Fitting an antibody to a bacterial SMI1/KNR4 protein

How can an antibody cover a surface that mixes aromatic rings, bare glycine backbone and acidic side chains? This site on a bacterial SMI1/KNR4 family (SUKH-1) protein presents all three. Every structure and outcome described here is computed rather than measured.

Target: MSLTMNPPPLSEAVEIFLSRVDFTLPEGYERFIRSSNGAEGFLKNAYVILWPIEDLFTHNEGYRVEEYAPGFFIIGSDGGGTSYAVDKQTGALYEMPFIGMSREEASWVAKDFDDFIDRA

Starting antibody Fv: VH: QVQLVQSGAEVKKPGASVKVSCKASGYDFLIENINWMRQAPGQGLEWMGWIFPGNGGTTYADKFQGRVTFTLDTSISTAYMELSRLRSDDTAVYYCARLYDPLRPHPPEPIWGQGTLVTVSS VL: DVVMTQSPLSLPVTLGQPASISCRSSQSLSGPFLGRILHWYLQKPGQSPQLLIYEASNRASGVPDRFSGSGSGTDFTLKISRVEAEDVGVYYCMQHLLFRLTFGQGTKLEIK

Backbone model:
Amino acid sequence: MSLTMNPPPLSEAVEIFLSRVDFTLPEGYERFIRSSNGAEGFLKNAYVILWPIEDLFTHNEGYRVEEYAPGFFIIGSDGGGTSYAVDKQTGALYEMPFIGMSREEASWVAKDFDDFIDRA
Amino acid sequence: QVQLVQSGAEVKKPGASVKVSCKASGYDFLIENINWMRQAPGQGLEWMGWIFPGNGGTTYADKFQGRVTFTLDTSISTAYMELSRLRSDDTAVYYCARLYDPLRPHPPEPIWGQGTLVTVSS
Amino acid sequence: DVVMTQSPLSLPVTLGQPASISCRSSQSLSGPFLGRILHWYLQKPGQSPQLLIYEASNRASGVPDRFSGSGSGTDFTLKISRVEAEDVGVYYCMQHLLFRLTFGQGTKLEIK
Repeated sequence: MSLTMNPPPLSEAVEIFLSRVDFTLPEGYERFIRSSNGAEGFLKNAYVILWPIEDLFTHNEGYRVEEYAPGFFIIGSDGGGTSYAVDKQTGALYEMPFIGMSREEASWVAKDFDDFIDRA
Repeated sequence: QVQLVQSGAEVKKPGASVKVSCKASGYDFLIENINWMRQAPGQGLEWMGWIFPGNGGTTYADKFQGRVTFTLDTSISTAYMELSRLRSDDTAVYYCARLYDPLRPHPPEPIWGQGTLVTVSS
Repeated sequence: DVVMTQSPLSLPVTLGQPASISCRSSQSLSGPFLGRILHWYLQKPGQSPQLLIYEASNRASGVPDRFSGSGSGTDFTLKISRVEAEDVGVYYCMQHLLFRLTFGQGTKLEIK
């Protein structure tokens, strides 16, 4: 694992974010955001950028994720054209293209956030 | 020290191809998109597409789909743009650039190459 | 693709006077997100373009405070409070929705 972790978010930022979340946030991801407001680096198979929590809803709304890929919540990208998303119902991690985004174009990556990080 | 250095000017005949190089230094080549733009004489900037060196993924602007190809040699931190079936209206200065990306926790400083003039004439 | 429309395309300005450049996008997105992906570049004569304003309203490093950006909805504005000789060049707005970039046509600023 070679992610560079950002400083923890401000407590107020965490409270605002959690108040907006309308699904069960995966435990591994919730632990992560309390200690690191985003990260980036190489995992074994890909470059991974995890976005600061202040940006998550703005980005998901702007990319119209619920319209194009209902039930996904994007938490980051590979620095290119691939997003990393949480399935709101299962907590599993997927990758899907920003261009041509749909559930059909999404590919399963990991069973949960901890598994996603450990794939390094 | 962060820079993108492009290959020199080219003169081509209609129907030929041109390949412009863009060598990166002073930063991690694998983690930033390389965008390609062009600017015809007296005209505005036109985006041609990007390549992501981390996985080789590409996106081409619709106008250039089928005529442009982006490639990499990651061992020398170099990106290439090849434009085929050249015509006189392809005469332009071609730029590579690492652009500002607000989707990053630490957005990179933008850097543009110096430009490569490609002249297409019979 | 999103079309970015600038006006005016030619902007002769008396030295020391204000200047204003408009940029409009063809697609309506939520104002906060569209502002995050809207940037202004200046291309001085004989040079590569350089970032001037990022995320609609933030000055890039080294940009004087006489430059300001603003906007909401699909409409964005670049202002120069007092034009100086060094401000001559072509100004472009640029957006990158869905990782596809488009530039406005450019506004050529000249001292008259």

H: and L: mark the antibody's heavy and light chains, each numbered sequentially, and target residues have no prefix. Each variant is built on and compared with the reference, the best design so far.

How does predicted affinity change with L:Phe99 to Leu?

Result: It falls. In CDR-L3, the phenylalanine rests against Tyr63 and Phe98. The variant cannot be placed reliably on the target, so its contacts are unknown. The starting design remains the reference.

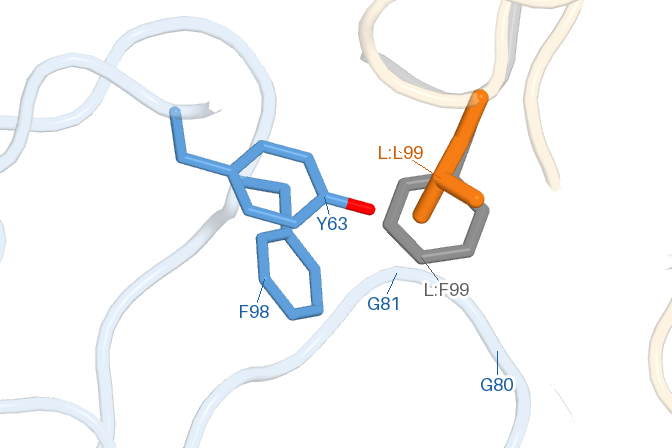
L:Phe99 (gray) to Leu (orange), with target residues Tyr63, Gly80, Gly81 and Phe98 in blue. In every panel, a dashed line is a polar contact in that particular model; the description keeps to bonds found in a majority of the models.

Should H:Asp28 to Thr together with L:Phe99 to Leu be avoided?

Result: No, predicted binding rises greatly, and both enter the reference. In CDR-H1, threonine packs against Phe42, which aspartate only grazed. The leucine touches Phe98 but not Tyr63. Elsewhere, H:Leu30 leaves Phe42 and H:Asn55 loses its hydrogen bond to Asp78. Since leucine alone does worse, the gain points to threonine, probably because a neutral side chain suits an aromatic neighbor better than a carboxylate does.

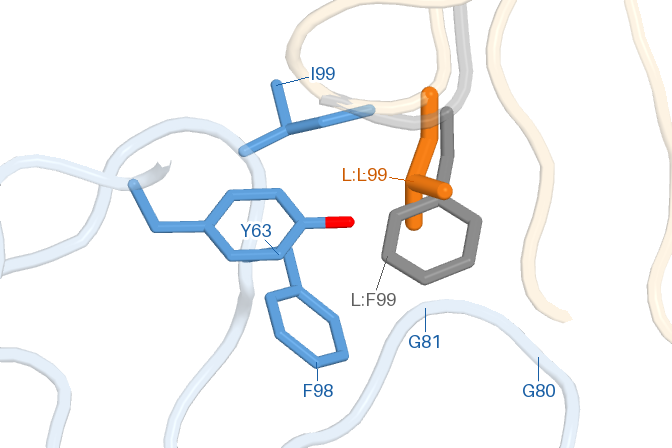
L:Phe99 to Leu near Tyr63, Phe98 and Ile99.

Does L:Leu99 to Arg strengthen the antibody's hold?

Result: No, predicted binding gets much weaker. Leucine lies against Phe98, where a charge is probably costly to bury, although the variant's binding geometry is uncertain.

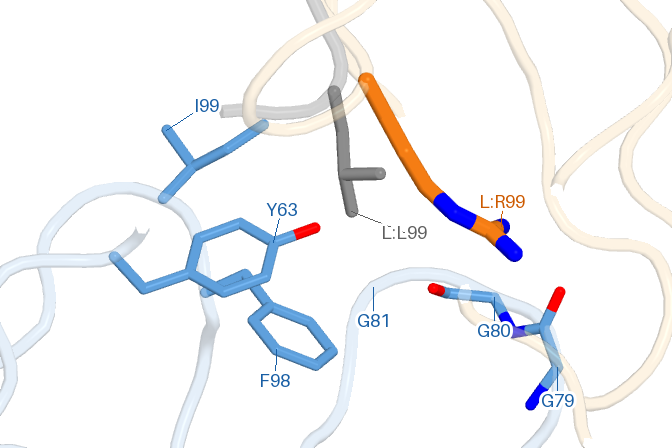
L:Leu99 to Arg, overlaid on the reference pose, near Tyr63, Phe98 and Ile99.

Is the L:Phe33 to Tyr variant an improvement?

Result: No, modelled binding is about the same, and phenylalanine stays. This CDR-L1 ring lies along a target helix at His59, Gly62 and Tyr63. Tyrosine touches Thr58 and Gly62, while H:Leu103 loses Tyr63. The helix seems to accept either ring.

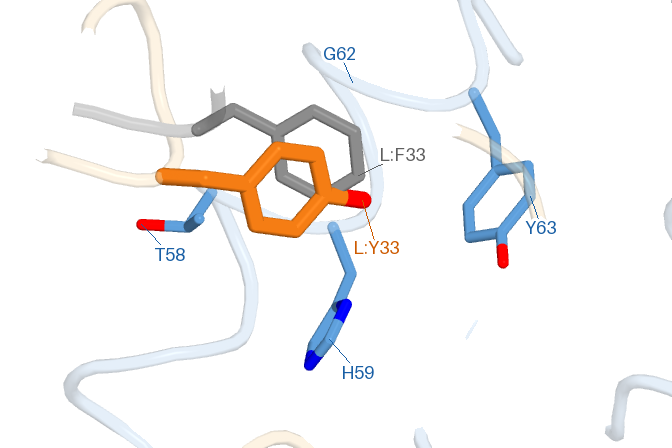
L:Phe33 to Tyr beside Thr58, His59, Gly62 and Tyr63.

Does L:Leu34 to Gly weaken or strengthen binding?

Result: It greatly strengthens predicted binding and joins the reference. Neither residue makes a stable target contact, so glycine may act by letting CDR-L1 settle differently. H:Arg104 trades a salt bridge with Glu40 for a hydrogen bond to the Gly79 backbone, H:Pro105 gains Trp51, and L:Leu99 gains Ile99. H:Leu103 loses Tyr63 and its backbone hydrogen bond to Trp51.

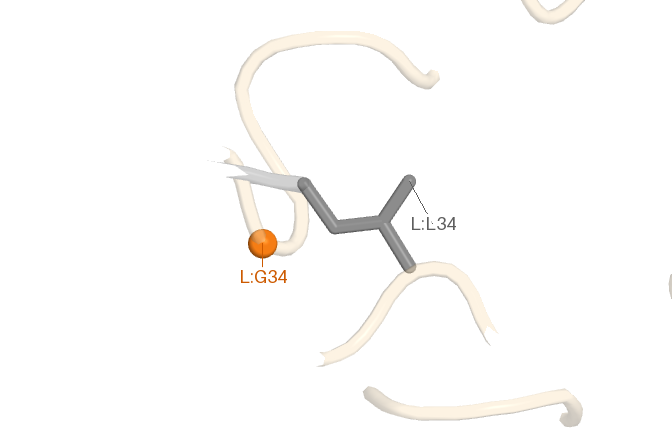
L:Leu34 to Gly, with no target residue near enough to show.

What happens to predicted affinity with H:Ile31 to Thr plus H:Asn33 to Ile?

Result: It falls sharply. In CDR-H1, threonine keeps the contacts with Phe42 and Tyr47, while the new isoleucine presses on Gly79 and Gly80, which asparagine only brushed. H:Asn55 and H:Leu103 regain their hydrogen bonds, but H:Arg104 loses its bond to Gly79 and H:Pro105 leaves Trp51. Either poorer nonpolar packing or crowding of the glycine loop could be responsible.

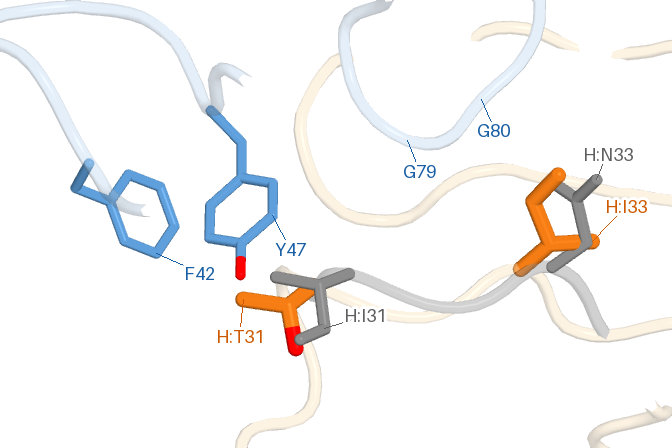
H:Ile31 to Thr and H:Asn33 to Ile near Phe42, Tyr47, Gly79 and Gly80.

Should H:His106 to Arg be avoided?

Result: Yes, predicted binding drops. This CDR-H3 histidine scarcely reaches Asn6 and Glu40, whereas arginine forms a hydrogen bond with the first and a salt bridge with the second. These contacts do not explain the drop; perhaps they fail to repay the cost of desolvating and ordering arginine.

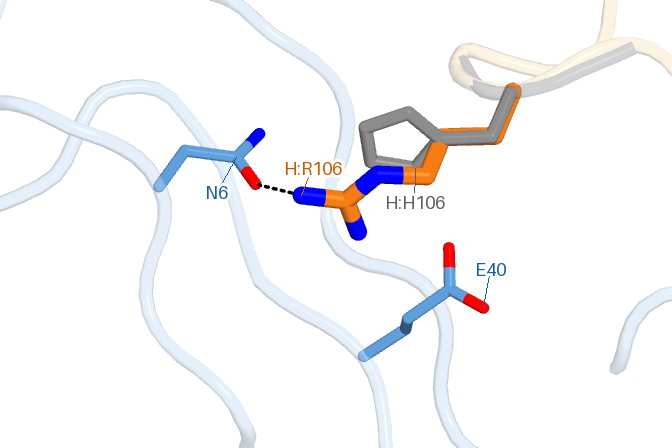
H:His106 to Arg beside Asn6 and Glu40.

Does L:Phe33 to Val tighten the hold on the target?

Result: No, computed binding gets much weaker. In the current reference the ring spans Thr58, His59, Gly62 and Tyr63, but valine reaches only Thr58. H:Leu103 gains contacts with Trp51 and Tyr63, while H:Arg104 loses Gly79 and H:Pro105 loses Trp51. Valine appears too small to cover the helix.

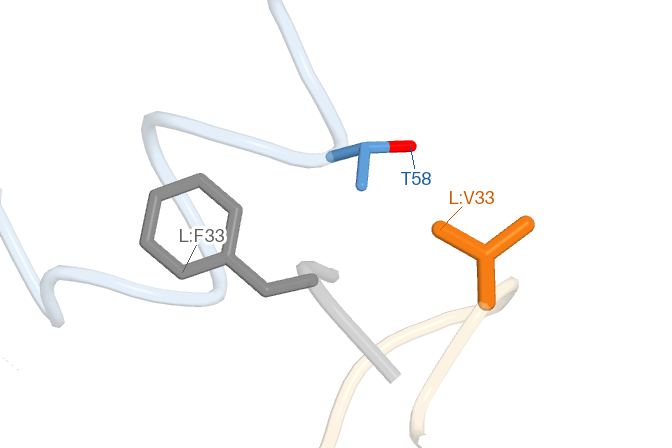
L:Phe33 to Val near Thr58, with the reference overlaid on the variant's pose.

Does the H:Glu32 to Phe variant improve binding?

Result: Yes, it is a predicted improvement and becomes the reference. Neither side chain contacts the target consistently, so the cause is unclear. Phenylalanine might support CDR-H1, or removing a negative charge might help near an acidic surface.

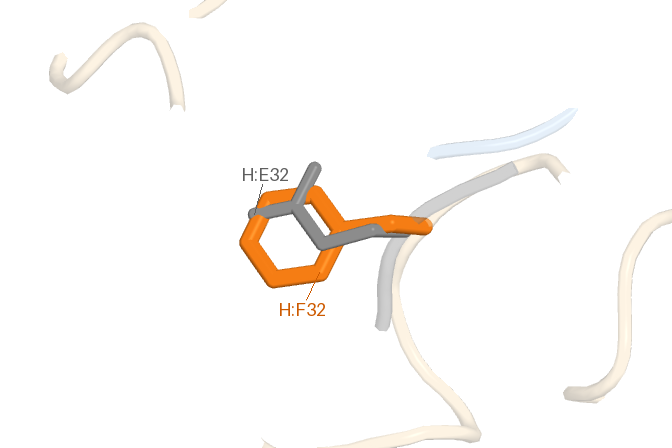
H:Glu32 to Phe, with no target residue close enough to draw.

Does H:Leu30 to Tyr weaken or strengthen binding?

Result: It weakens predicted binding. In this reference the CDR-H1 leucine again touches Phe42, while tyrosine finds no lasting partner. The larger ring probably fits poorly there.

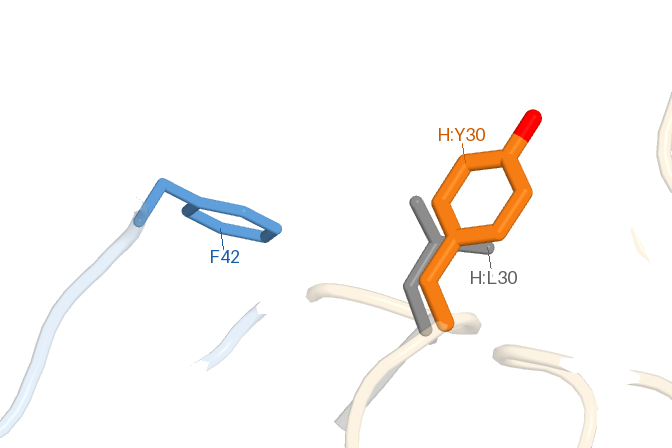
H:Leu30 to Tyr near Phe42.

How does predicted affinity respond to H:Leu103 to Ile?

Result: It holds roughly steady, and leucine stays. Both isomers meet His59 from CDR-H3, suggesting that the branch point matters little.

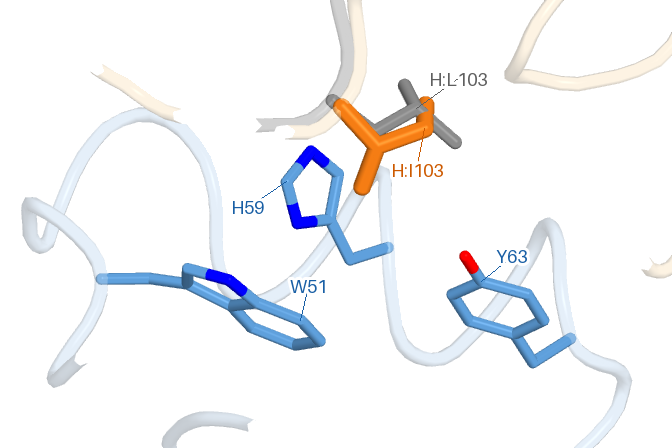
H:Leu103 to Ile near Trp51, His59 and Tyr63.

Should H:Asn33 to Leu combined with H:Trp50 to Arg be avoided?

Result: Yes, modelled binding drops steeply. Leucine packs against Gly80, which asparagine hardly touched. In CDR-H2, tryptophan covers Gly81, whereas arginine only skims Gly81 and Ile99. H:Thr59 also loses Ile99, although H:Leu103 and H:His106 gain hydrogen bonds. Losing a flat ring over the backbone may hurt, but neither substitution is tested alone.

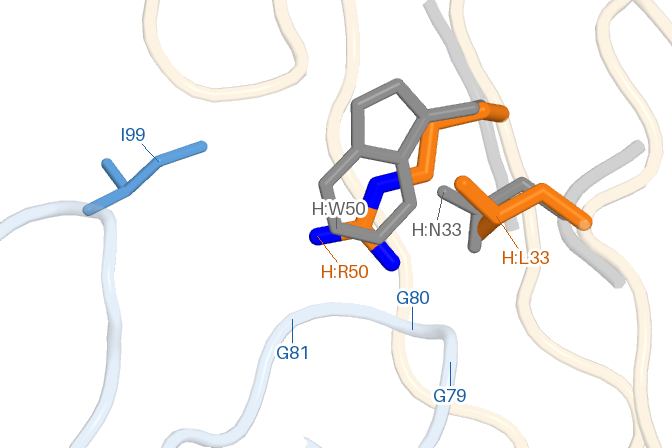
H:Asn33 to Leu and H:Trp50 to Arg near Gly79, Gly80, Gly81 and Ile99.

Does H:Phe52 to Arg strengthen the antibody's grip?

Result: No, predicted binding is far weaker. This CDR-H2 ring lies across Asp78, Gly79 and Gly80. Arginine could in principle pair with Asp78, but the variant yields no dependable structure of the complex. The exposed backbone plausibly prefers an aromatic face.

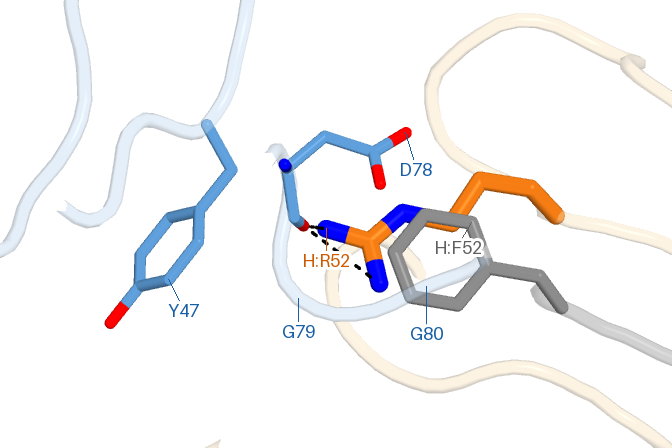
H:Phe52 to Arg near Tyr47, Asp78, Gly79 and Gly80.

Is the L:Leu99 to Asp variant an improvement?

Result: No, it is a large predicted regression. Leucine now touches both Phe98 and Ile99, while aspartate keeps only Ile99. With arginine also faring badly, this nonpolar patch seems to disfavor either charge.

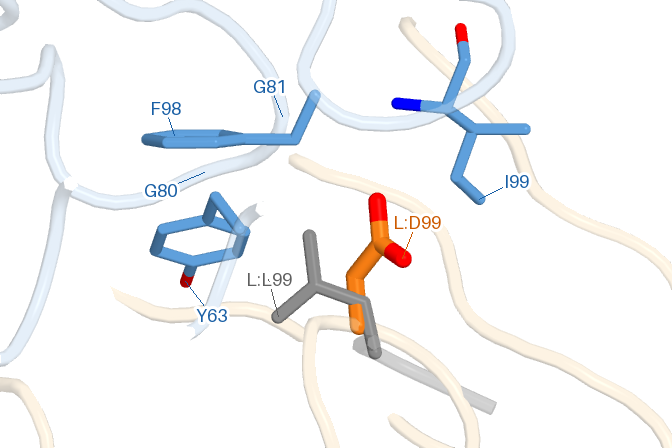
L:Leu99 to Asp near Tyr63, Phe98 and Ile99.

Does H:Pro105 to Arg weaken or strengthen binding?

Result: It weakens computed binding. Proline nestles against Ile49, Trp51 and Pro52, of which arginine retains only Pro52. The compact ring probably fits this patch while stiffening CDR-H3.

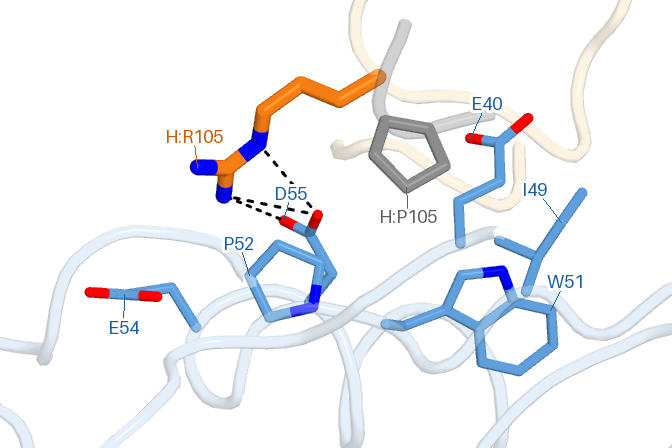
H:Pro105 to Arg near Ile49, Trp51 and Pro52.

How does predicted affinity change with H:Pro105 to Leu plus L:Arg36 to Glu?

Result: It falls sharply. Leucine keeps Pro52 but trades Ile49 and Trp51 for Ala39 and Glu40, making a backbone hydrogen bond to the latter. In CDR-L1, arginine lightly touches Asp55, Thr58 and His59; glutamate has no stable contact and might be repelled by Asp55. L:Phe33 also loses Gly62 and Tyr63. The two substitutions' effects cannot be separated.

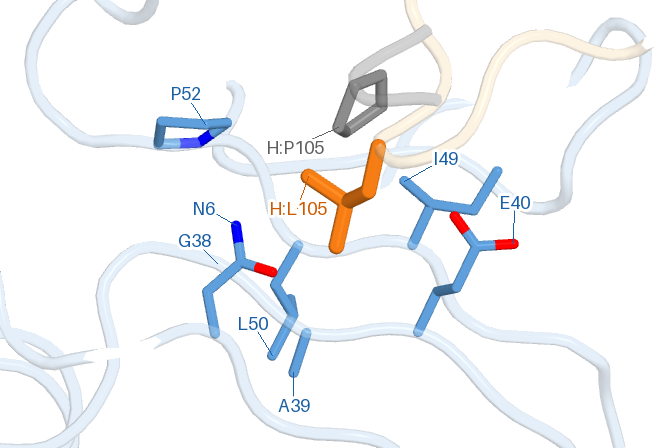
H:Pro105 to Leu near Ala39, Glu40, Ile49 and Pro52.

The best design carries H:Asp28 to Thr, H:Glu32 to Phe, L:Leu34 to Gly and L:Phe99 to Leu. Its interface is modelled with confidence, and it is predicted to bind far better than the start.

Final antibody Fv: VH: QVQLVQSGAEVKKPGASVKVSCKASGYTFLIFNINWMRQAPGQGLEWMGWIFPGNGGTTYADKFQGRVTFTLDTSISTAYMELSRLRSDDTAVYYCARLYDPLRPHPPEPIWGQGTLVTVSS VL: DVVMTQSPLSLPVTLGQPASISCRSSQSLSGPFGGRILHWYLQKPGQSPQLLIYEASNRASGVPDRFSGSGSGTDFTLKISRVEAEDVGVYYCMQHLLLRLTFGQGTKLEIK

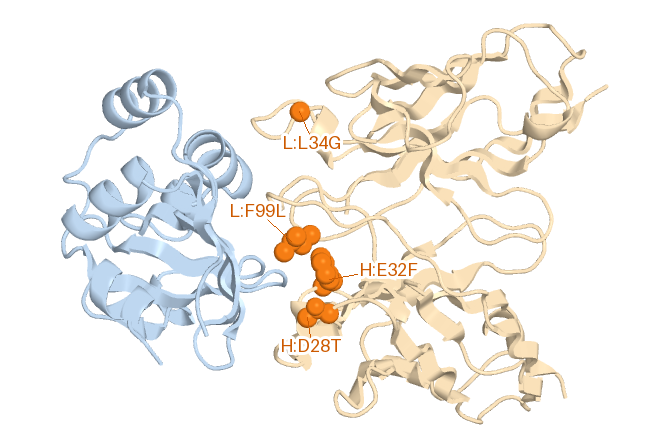
The final complex, with the target pale blue, the antibody pale orange and the substituted side chains as orange spheres.

The predictions favor a binder that relies mainly on close, uncharged packing. Around Phe42 and Tyr47, they favor the modestly sized H:Thr28, H:Leu30 and H:Ile31. Over the glycine loop they favor the flat rings of H:Trp50 and H:Phe52, accompanied by a hydrogen bond from H:Arg104. The target helix takes an aromatic ring at L:33 and leucine or isoleucine at H:103. Proline suits H:105 against Ile49, Trp51 and Pro52, and a nonpolar side chain suits L:99 against Phe98 and Ile99. Away from direct contact, glycine is preferred at L:34 and phenylalanine at H:32.

The predictions argue against charge at L:99, valine at L:33, tyrosine at H:30, and arginine at H:52, H:105 or H:106, even where it adds a salt bridge. Bulky aliphatic residues at H:33 are suspect, though they appear only in paired substitutions.